A binder at this site on a DUF3892 domain-containing protein from Chryseobacterium faced a surface of mixed chemistry. Its strands and loops presented aromatic rings and aliphatic side chains, which favor burial, among acidic groups and backbone atoms that need either water or a polar partner. The design was a helical minibinder of 94 residues. All structures were computed, as was every judgment of whether a swap helped or hindered binding; nothing was measured.

Target sequence: MEKWCDYGISNVSKENGEITEVYVHKDMGDYFQPIGVMTENQVIALIDKGFSFITILWGYPKWWQGAEVSVINGQNRRYLRTDKDETEKDNLLNLPLILI

Starting binder sequence: MSSEEEMEKLIKEFEEAAEKGDFEEMKKILIEMVKVILELAKNVSEEKKMIVQQMFEDMIQQADKLPPDKRKEYLKNIGQMLLQMFERVIKKLQ

Modelled complex:
Amino acid sequence: MEKWCDYGISNVSKENGEITEVYVHKDMGDYFQPIGVMTENQVIALIDKGFSFITILWGYPKWWQGAEVSVINGQNRRYLRTDKDETEKDNLLNLPLILI
Amino acid sequence: MSSEEEMEKLIKEFEEAAEKGDFEEMKKILIEMVKVILELAKNVSEEKKMIVQQMFEDMIQQADKLPPDKRKEYLKNIGQMLLQMFERVIKKLQ
């Protein structure tokens, strides 16, 4: 099975509509290995270093490929966005909620 | 027993199960860790708790598709993710 990316994001947490943390998995080719929770800034730092991120969607019995995650330079801060448009069903902001 | 004490007990039991290669016990303990965390997450609706619980149970059971050495690593990493979740939930209660 072919790798899709370096890492997959399955879930997000939000405060005031903004992403705070994400659940990250490593793409092992045959499966996604859960690795832990990262802040948005930690993911941005990894993308800056050249690692690729996608969203991944759980649909028993496997993960399905979502959208490419990229860094956007906003007016006052940098943030994560998927490469899908704002209609957004597999968009980063629409991923299943983490607990907080 | 406090939730912190309960989680500490579960962590020790998980580490013991991992050392023995007892994958069924590892899976059971991870599911118990999820339940402990969800009981503490008071700001989350019961509907959302059920969705999160089902996702983790499904993900835990997928370990059976992996050979034993990868299965152990897979389950250990879920454990680490759950501990990070627990720490986050505990901080919010303070």
């Amino acid at each position: 099975m072919e790798k899709w990316c370096d890492y997959g994001i399955s879930n997000v947490s939000k405060e005031n509509g903004e992403i705070t943390e994400v659940y990250v998995h490593k793409d092992m080719g045959d499966y996604f290995q859960p690795i832990g929770v990262m802040t948005e800034n930690q993911v941005i730092a990894l993308i800056d270093k050249g690692f690729s991120f996608i969203t991944i969607l759980w649909g028993y019995p496997k993960w399905w490929q979502g959208a490419e995650v990229s860094v956007i330079n906003g007016q006052n801060r940098r943030y994560l966005r998927t490469d899908k448009d704002e209609t957004e069903k597999d968009n980063l902001l629409n991923l299943p909620l983490i607990l907080i | 027993m406090s939730s912190e004490e309960e989680m500490e007990k579960l962590i020790k039991e998980f580490e013991e199960a991992a050392e023995k290669g007892d994958f069924e016990e590892m899976k059971k303990i991870l599911i118990e860790m999820v339940k402990v965390i969800l009981e503490l997450a008071k700001n989350v609706s019961e509907e959302k708790k059920m969705i999160v619980q089902q996702m983790f149970e499904d993900m835990i059971q997928q370990a059976d598709k992996l050979p034993p050495d990868k299965r152990k690593e897979y389950l250990k990493n879920i454990g680490q993710m759950l501990l990070q979740m627990f720490e986050r939930v505990i901080k919010k209660l303070q």

At the start, the binder's fourth helix lay along target Tyr31, Gln33, Pro34, Tyr23 and Val37, and its Arg88 formed a salt bridge with target Glu21. The third helix met target Asn11, Trp58 and Tyr60. Every swap was made in the binder, on the running best.

In round 1, with Leu38Met + Met55Leu + Glu73Asp + Tyr74Leu, predicted binding suffered. Binder Tyr74 had rested against target Tyr31, Gln33 and Pro34, and Met55 against target Asn11, while the other two positions only grazed the target. The variant could not be placed reliably. Losing the broad ring at position 74 was a plausible cause, but no swap was isolated.

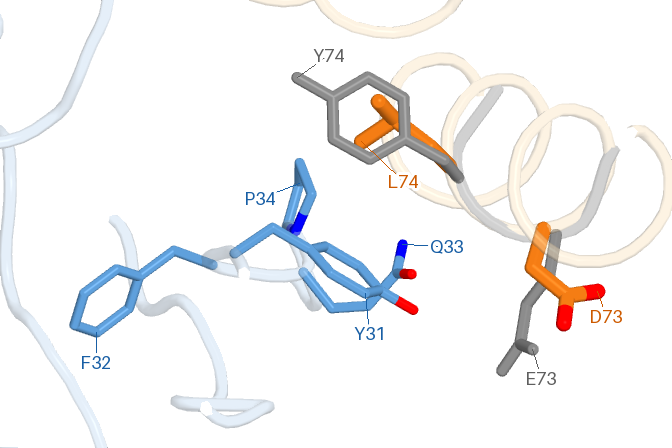
Tyr74Leu and Glu73Asp near target Tyr31, Gln33 and Pro34, with the variant laid onto the earlier pose; old side chains are gray, new ones orange and target residues blue. Here and below, any dashes link polar atoms that lie close in one sampled model; the text follows the consensus of the predictions, so the two can differ.

In round 2, modelled binding deteriorated after Met59Tyr. The binder's methionine had lightly touched target His25, Pro34 and Trp63, and with tyrosine no dependable complex emerged. A rigid, bulky ring may have fitted poorly where a flexible chain could bend among the target's rings.

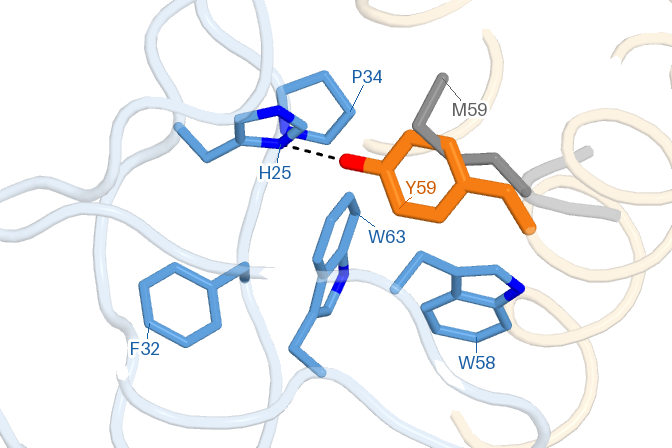
Met59Tyr among target His25, Pro34 and Trp63.

In round 3, Ile37Thr + Lys48Arg + Lys65Glu + Tyr74His appeared to compromise predicted binding. Of these binder residues, only Tyr74 had made substantial contact, with target Tyr31, Gln33 and Pro34. The variant's placement was uncertain. Smaller, more polar histidine might have covered that patch less well, although the other swaps could equally have been responsible.

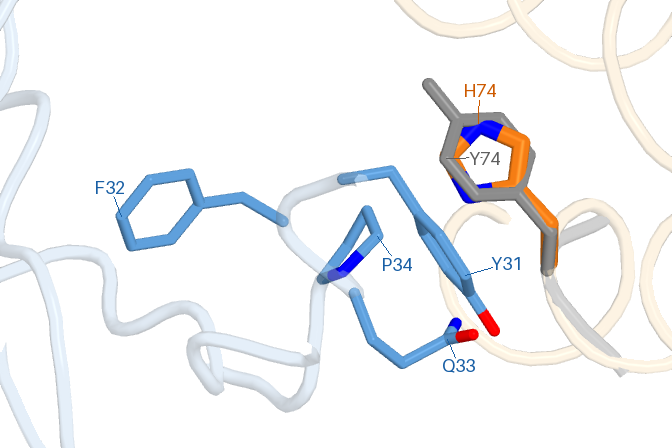
Tyr74His near target Tyr31, Gln33 and Pro34, with the variant laid onto the earlier pose.

In round 4, Lys70Glu was predicted to bind worse than the running best. Binder Lys70 had leaned on target Tyr31, and the glutamate variant found no convincing arrangement. Lysine offers a long hydrocarbon stem and a positive charge, both compatible with an aromatic face, and glutamate presumably suited the ring less.

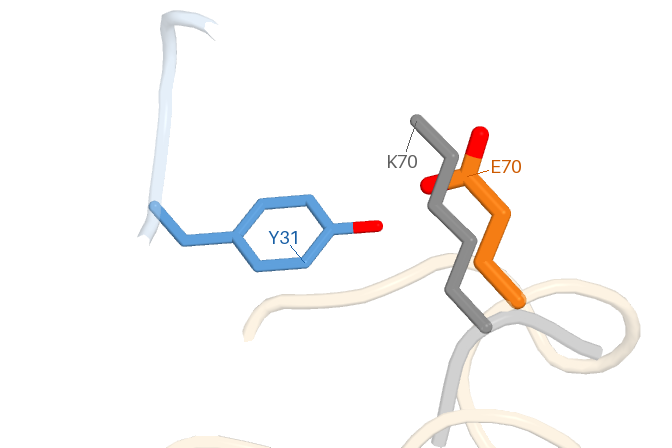
Lys70Glu beside target Tyr31.

In round 5, with Gln62Lys, computed binding declined. Binder Gln62 had lain against target Trp58, and its replacement left the docking unresolved. The target has its own Lys62 in this region, so charge repulsion was one possible explanation.

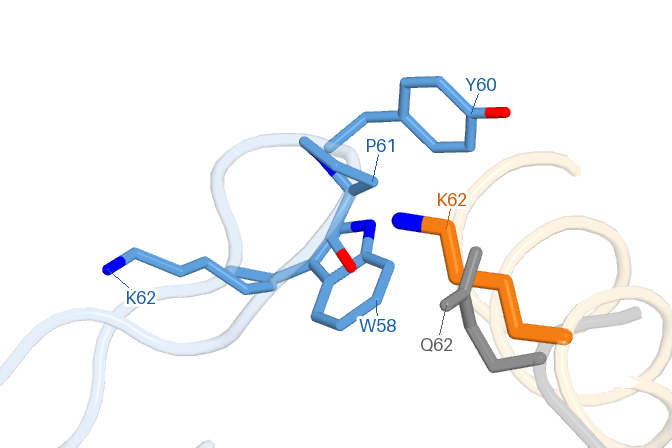
Gln62Lys near target Trp58, Tyr60, Pro61 and Lys62, with the variant laid onto the earlier pose.

In round 6, predicted binding improved after Gln80Lys. The glutamine had made no persistent contact, whereas the lysine formed a hydrogen bond to the backbone of target Ile35. Binder Met59 also settled against target Trp63. Lysine's reach probably let it donate to an exposed carbonyl on the strand. This variant became the running best.

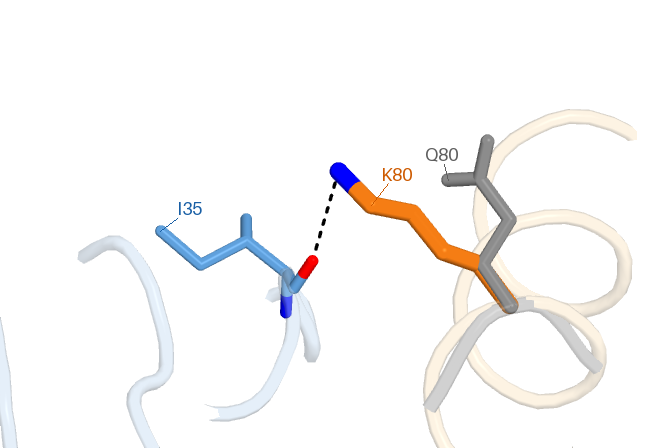
Gln80Lys beside target Ile35.

In round 7, Lys70Glu, now tried alongside Lys80, again appeared to weaken modelled binding. Binder Lys70 had still rested on target Tyr31, and once more the glutamate variant had no trustworthy placement. The new hydrogen bond evidently did not make this lysine dispensable.

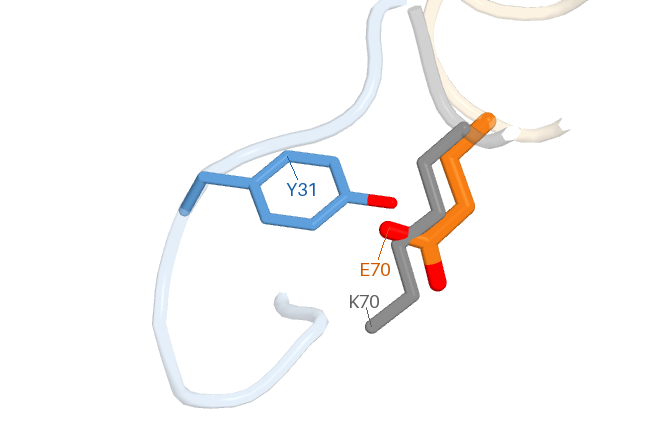
Lys70Glu next to target Tyr31.

In round 8, Asp58Gly was predicted to bind far better than the running best. Binder Asp58 had hydrogen-bonded to target Trp58 and pressed against both that residue and target Tyr60; glycine merely brushed Trp58. However, binder Met55 gained contact with target Trp63, Met81 reached target His25, and Gln62 formed a hydrogen bond to the backbone of target Pro61. Removing a carboxylate from beside the rings may have spared the cost of stripping away its water and let neighboring residues seat better. The swap was carried forward with Lys80.

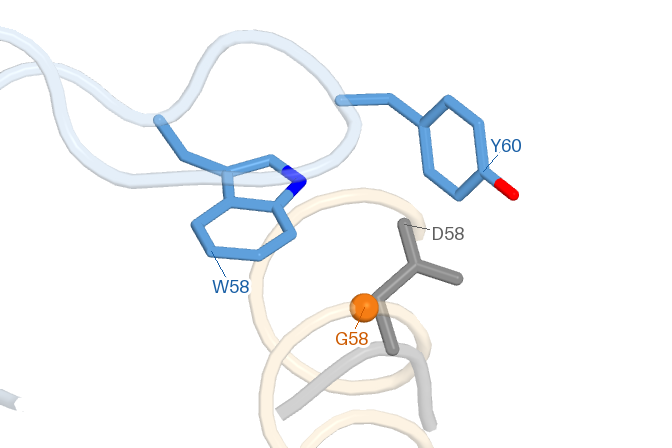
Asp58Gly beside target Trp58 and Tyr60.

In round 9, with Ala41Tyr + Gln54Leu + Phe56His + Leu66Tyr, predicted binding suffered greatly. Binder position 41 shifted from target Ile100 to Leu99, while positions 54 and 66 kept their partners. His56 stayed against target Tyr23, adding a hydrogen bond to it and a contact with target Ile100. Binder Lys70 even gained a salt bridge to target Asp30, but Met55 lost target Asn11, Met59 lost target His25, and Asn77 moved from target Pro34 to Gln33. The new polar bonds apparently did not compensate for disturbed packing, though no single swap could be blamed.

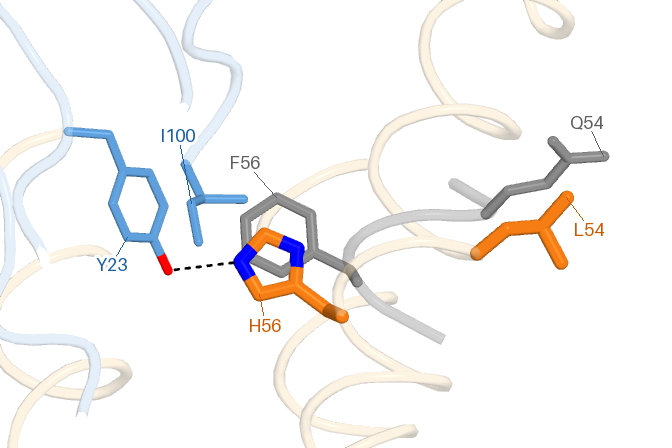
Phe56His and Gln54Leu, with target Tyr23 and Ile100.

In round 10, modelled binding deteriorated after Met81Leu. Binder Met81 had spanned target Tyr23, His25, Pro34 and Gly36, with a backbone hydrogen bond to Tyr23. Leucine retained only the packing against Tyr23 and Gly36. Although similarly hydrophobic, the shorter, branched chain seemed unable to follow the same surface.

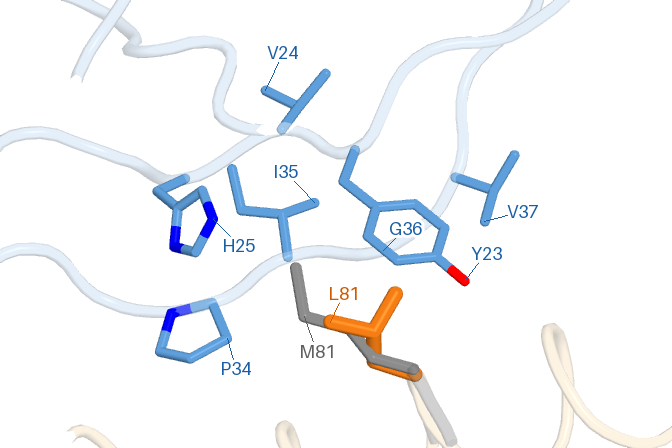
Met81Leu among target Tyr23, His25, Pro34 and Gly36.

In round 11, Met85Asn appeared to compromise predicted binding severely. The methionine had nestled against target Tyr23 and Ile98. Asparagine hydrogen-bonded to Tyr23 and touched target Leu99, but gave up Ile98. Binder Met59 also lost target His25 and Pro34, and Met81 lost His25. A short amide was probably a poor filler for this nonpolar space, even with a bonding partner.

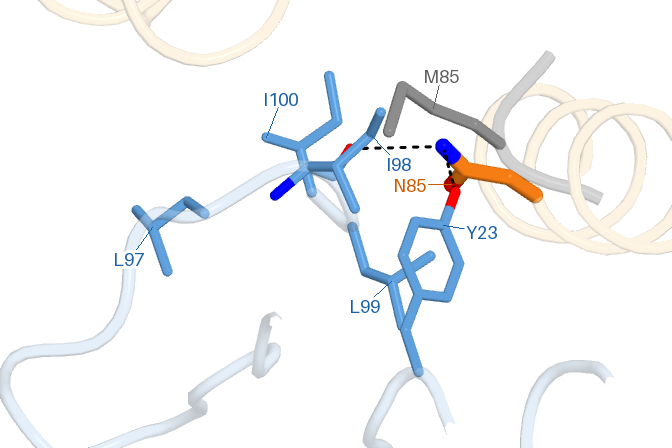
Met85Asn near target Tyr23, Ile98 and Leu99.

In round 12, Ala41Ile + Phe56Tyr + Tyr74Phe + Met81Tyr was predicted to bind far worse than the running best. Binder Ala41 had touched target Ile100, Phe56 target Tyr23, and Tyr74 target Tyr31 and Pro34, while Met81 had covered the patch between target Tyr23 and Pro34. No credible complex was obtained. Most of these swaps added bulk, so crowding was plausible, but their effects could not be separated.

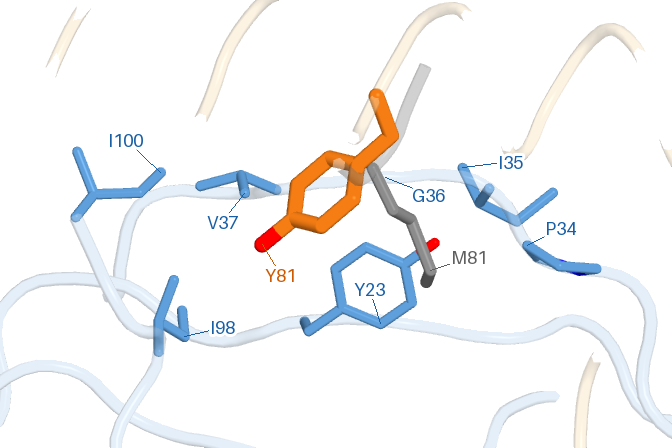
Met81Tyr near target Tyr23, Pro34 and Gly36.

In round 13, with Arg88Lys, computed binding declined. Both side chains formed a salt bridge with target Glu21, but arginine lay against target Val37 and lysine against target Ile100. Charge alone was therefore insufficient; arginine's flat guanidinium group may have paired with the carboxylate and covered the strand more effectively.

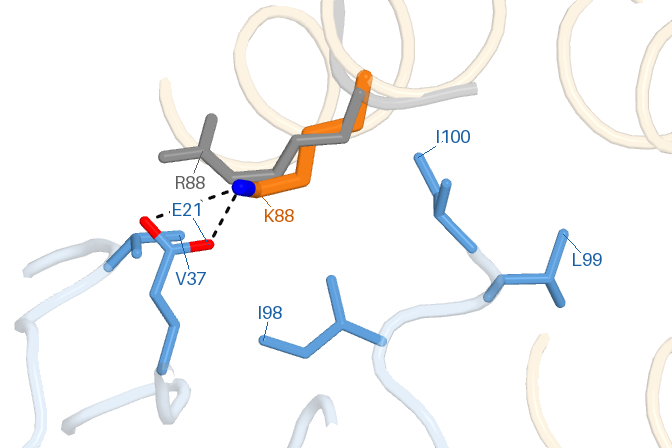
Arg88Lys near target Glu21, Val37 and Ile100.

In round 14, predicted binding deteriorated sharply after Met55Glu. Binder Met55 had fitted against target Asn11, Trp58 and Trp63. Glutamate kept both tryptophan contacts and hydrogen-bonded to Asn11, while binder Met59 lost target Pro34 and Ala41 gained target Leu99. Placing a negative charge against the tryptophans likely cost more than the hydrogen bond returned, echoing the result at binder position 58.

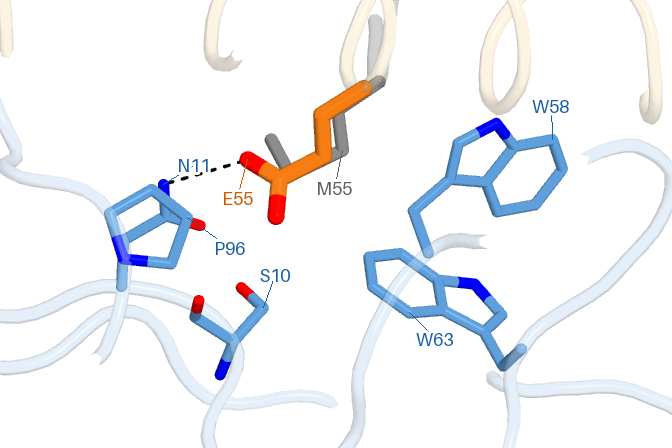
Met55Glu near target Asn11, Trp58 and Trp63.

In round 15, Phe56Lys appeared to weaken modelled binding greatly. The phenylalanine had sat against target Tyr23, whereas lysine held no lasting contact. Binder Asn77 gained target Gln33, but Met55 lost target Asn11, and Met59 lost target His25 and Pro34. Some of the same losses had accompanied histidine here in round 9, suggesting that the nonpolar ring also supported its neighbors on the third helix.

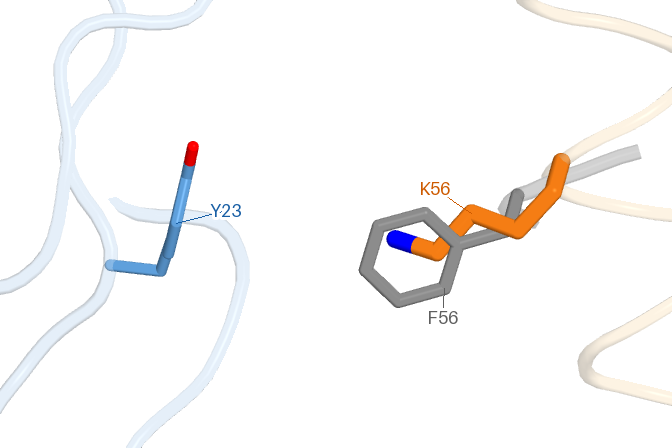
Phe56Lys beside target Tyr23.

In round 16, Met59Gly was predicted to bind far worse than the running best. Binder Met59 had by then bridged target His25, Pro34 and Trp63, and without its side chain the complex could not be modelled with confidence. Glycine probably left a cavity and may have loosened the helix. Together with the tyrosine result, this pointed to a need for a flexible chain of intermediate size.

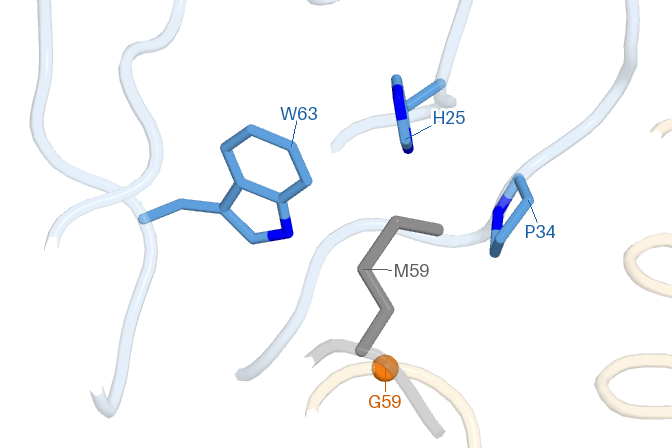
Met59Gly among target His25, Pro34 and Trp63.

In round 17, with Lys80Met, predicted binding suffered. The lysine's hydrogen bond to the backbone of target Ile35 gave way to a glancing contact with that residue. Methionine has comparable length but no donor group, and the original glutamine had a donor but less reach, so the position seemed to need both.

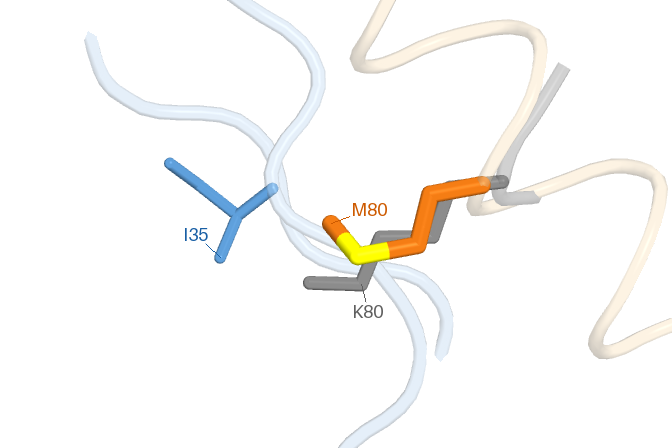
Lys80Met beside target Ile35.

In round 18, modelled binding improved after Asn43Ile + Val44Met + Lys48Glu + Gln61Ile. Binder position 43, previously without a regular partner, now rested on target Leu99, and position 44 moved from target Ile100 to Ile98 and Leu99. Glu48 newly skimmed target Leu97 and Leu99, and Ile61 target Tyr60. Binder Val52 gained target Ile98, Lys92 formed a salt bridge with target Glu15, and Gln62 traded its hydrogen bond to target Pro61 for packing. Fuller coverage of the target's hydrophobic tail was a reasonable explanation, though credit belonged to the set as a whole. All four swaps were kept.

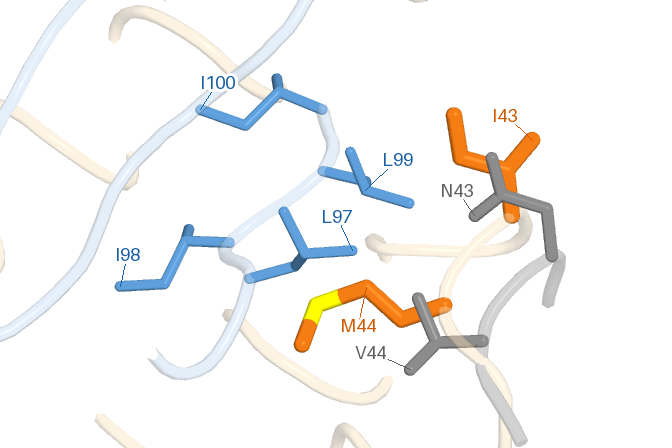
Val44Met and Asn43Ile beside target Leu97, Ile98, Leu99 and Ile100.

That variant was the best overall, carrying Asn43Ile + Val44Met + Lys48Glu + Asp58Gly + Gln61Ile + Gln80Lys. Its interface was modelled with confidence, and it was predicted to bind far better than the starting design.

Final binder sequence: MSSEEEMEKLIKEFEEAAEKGDFEEMKKILIEMVKVILELAKIMSEEEKMIVQQMFEGMIIQADKLPPDKRKEYLKNIGKMLLQMFERVIKKLQ

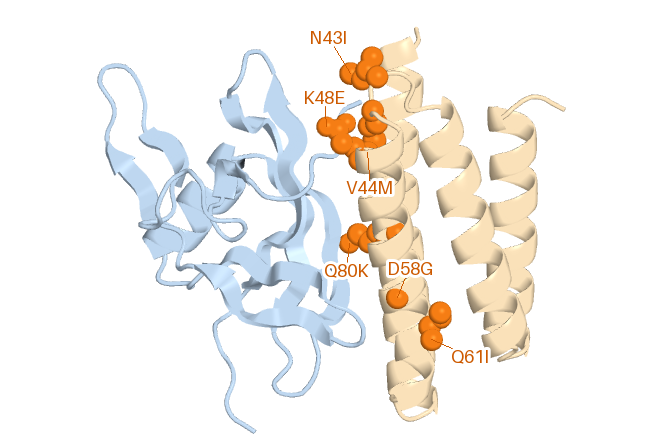
The whole final complex, with the target in pale blue, the binder in pale orange and side chains that differ from the start as orange spheres.

For this target, the predictions favored a flexible, nonpolar center. Methionines at binder positions 55, 59, 81 and 85 covered target Trp58, Trp63, His25, Pro34, Tyr23 and Ile98, supported by phenylalanine at 56. Glycine was preferred to aspartate at binder position 58, beside target Trp58. Tyrosine at 74 and hydrophobic residues at 43 and 44 extended the coverage to target Tyr31 and the target's tail, although none was tested alone.

Around that center, the predictions favored particular polar side chains on the binder: Lys80 for the backbone of target Ile35, Arg88 for target Glu21, Lys70 against target Tyr31 and Gln62 by target Pro61. They disfavored acidic groups against the aromatic rings, lysine at 56 or 62, and replacement of the central methionines with the bulkier, shorter or more polar residues tried. Above all, they disfavored gaining a hydrogen bond at the expense of nonpolar packing in the center.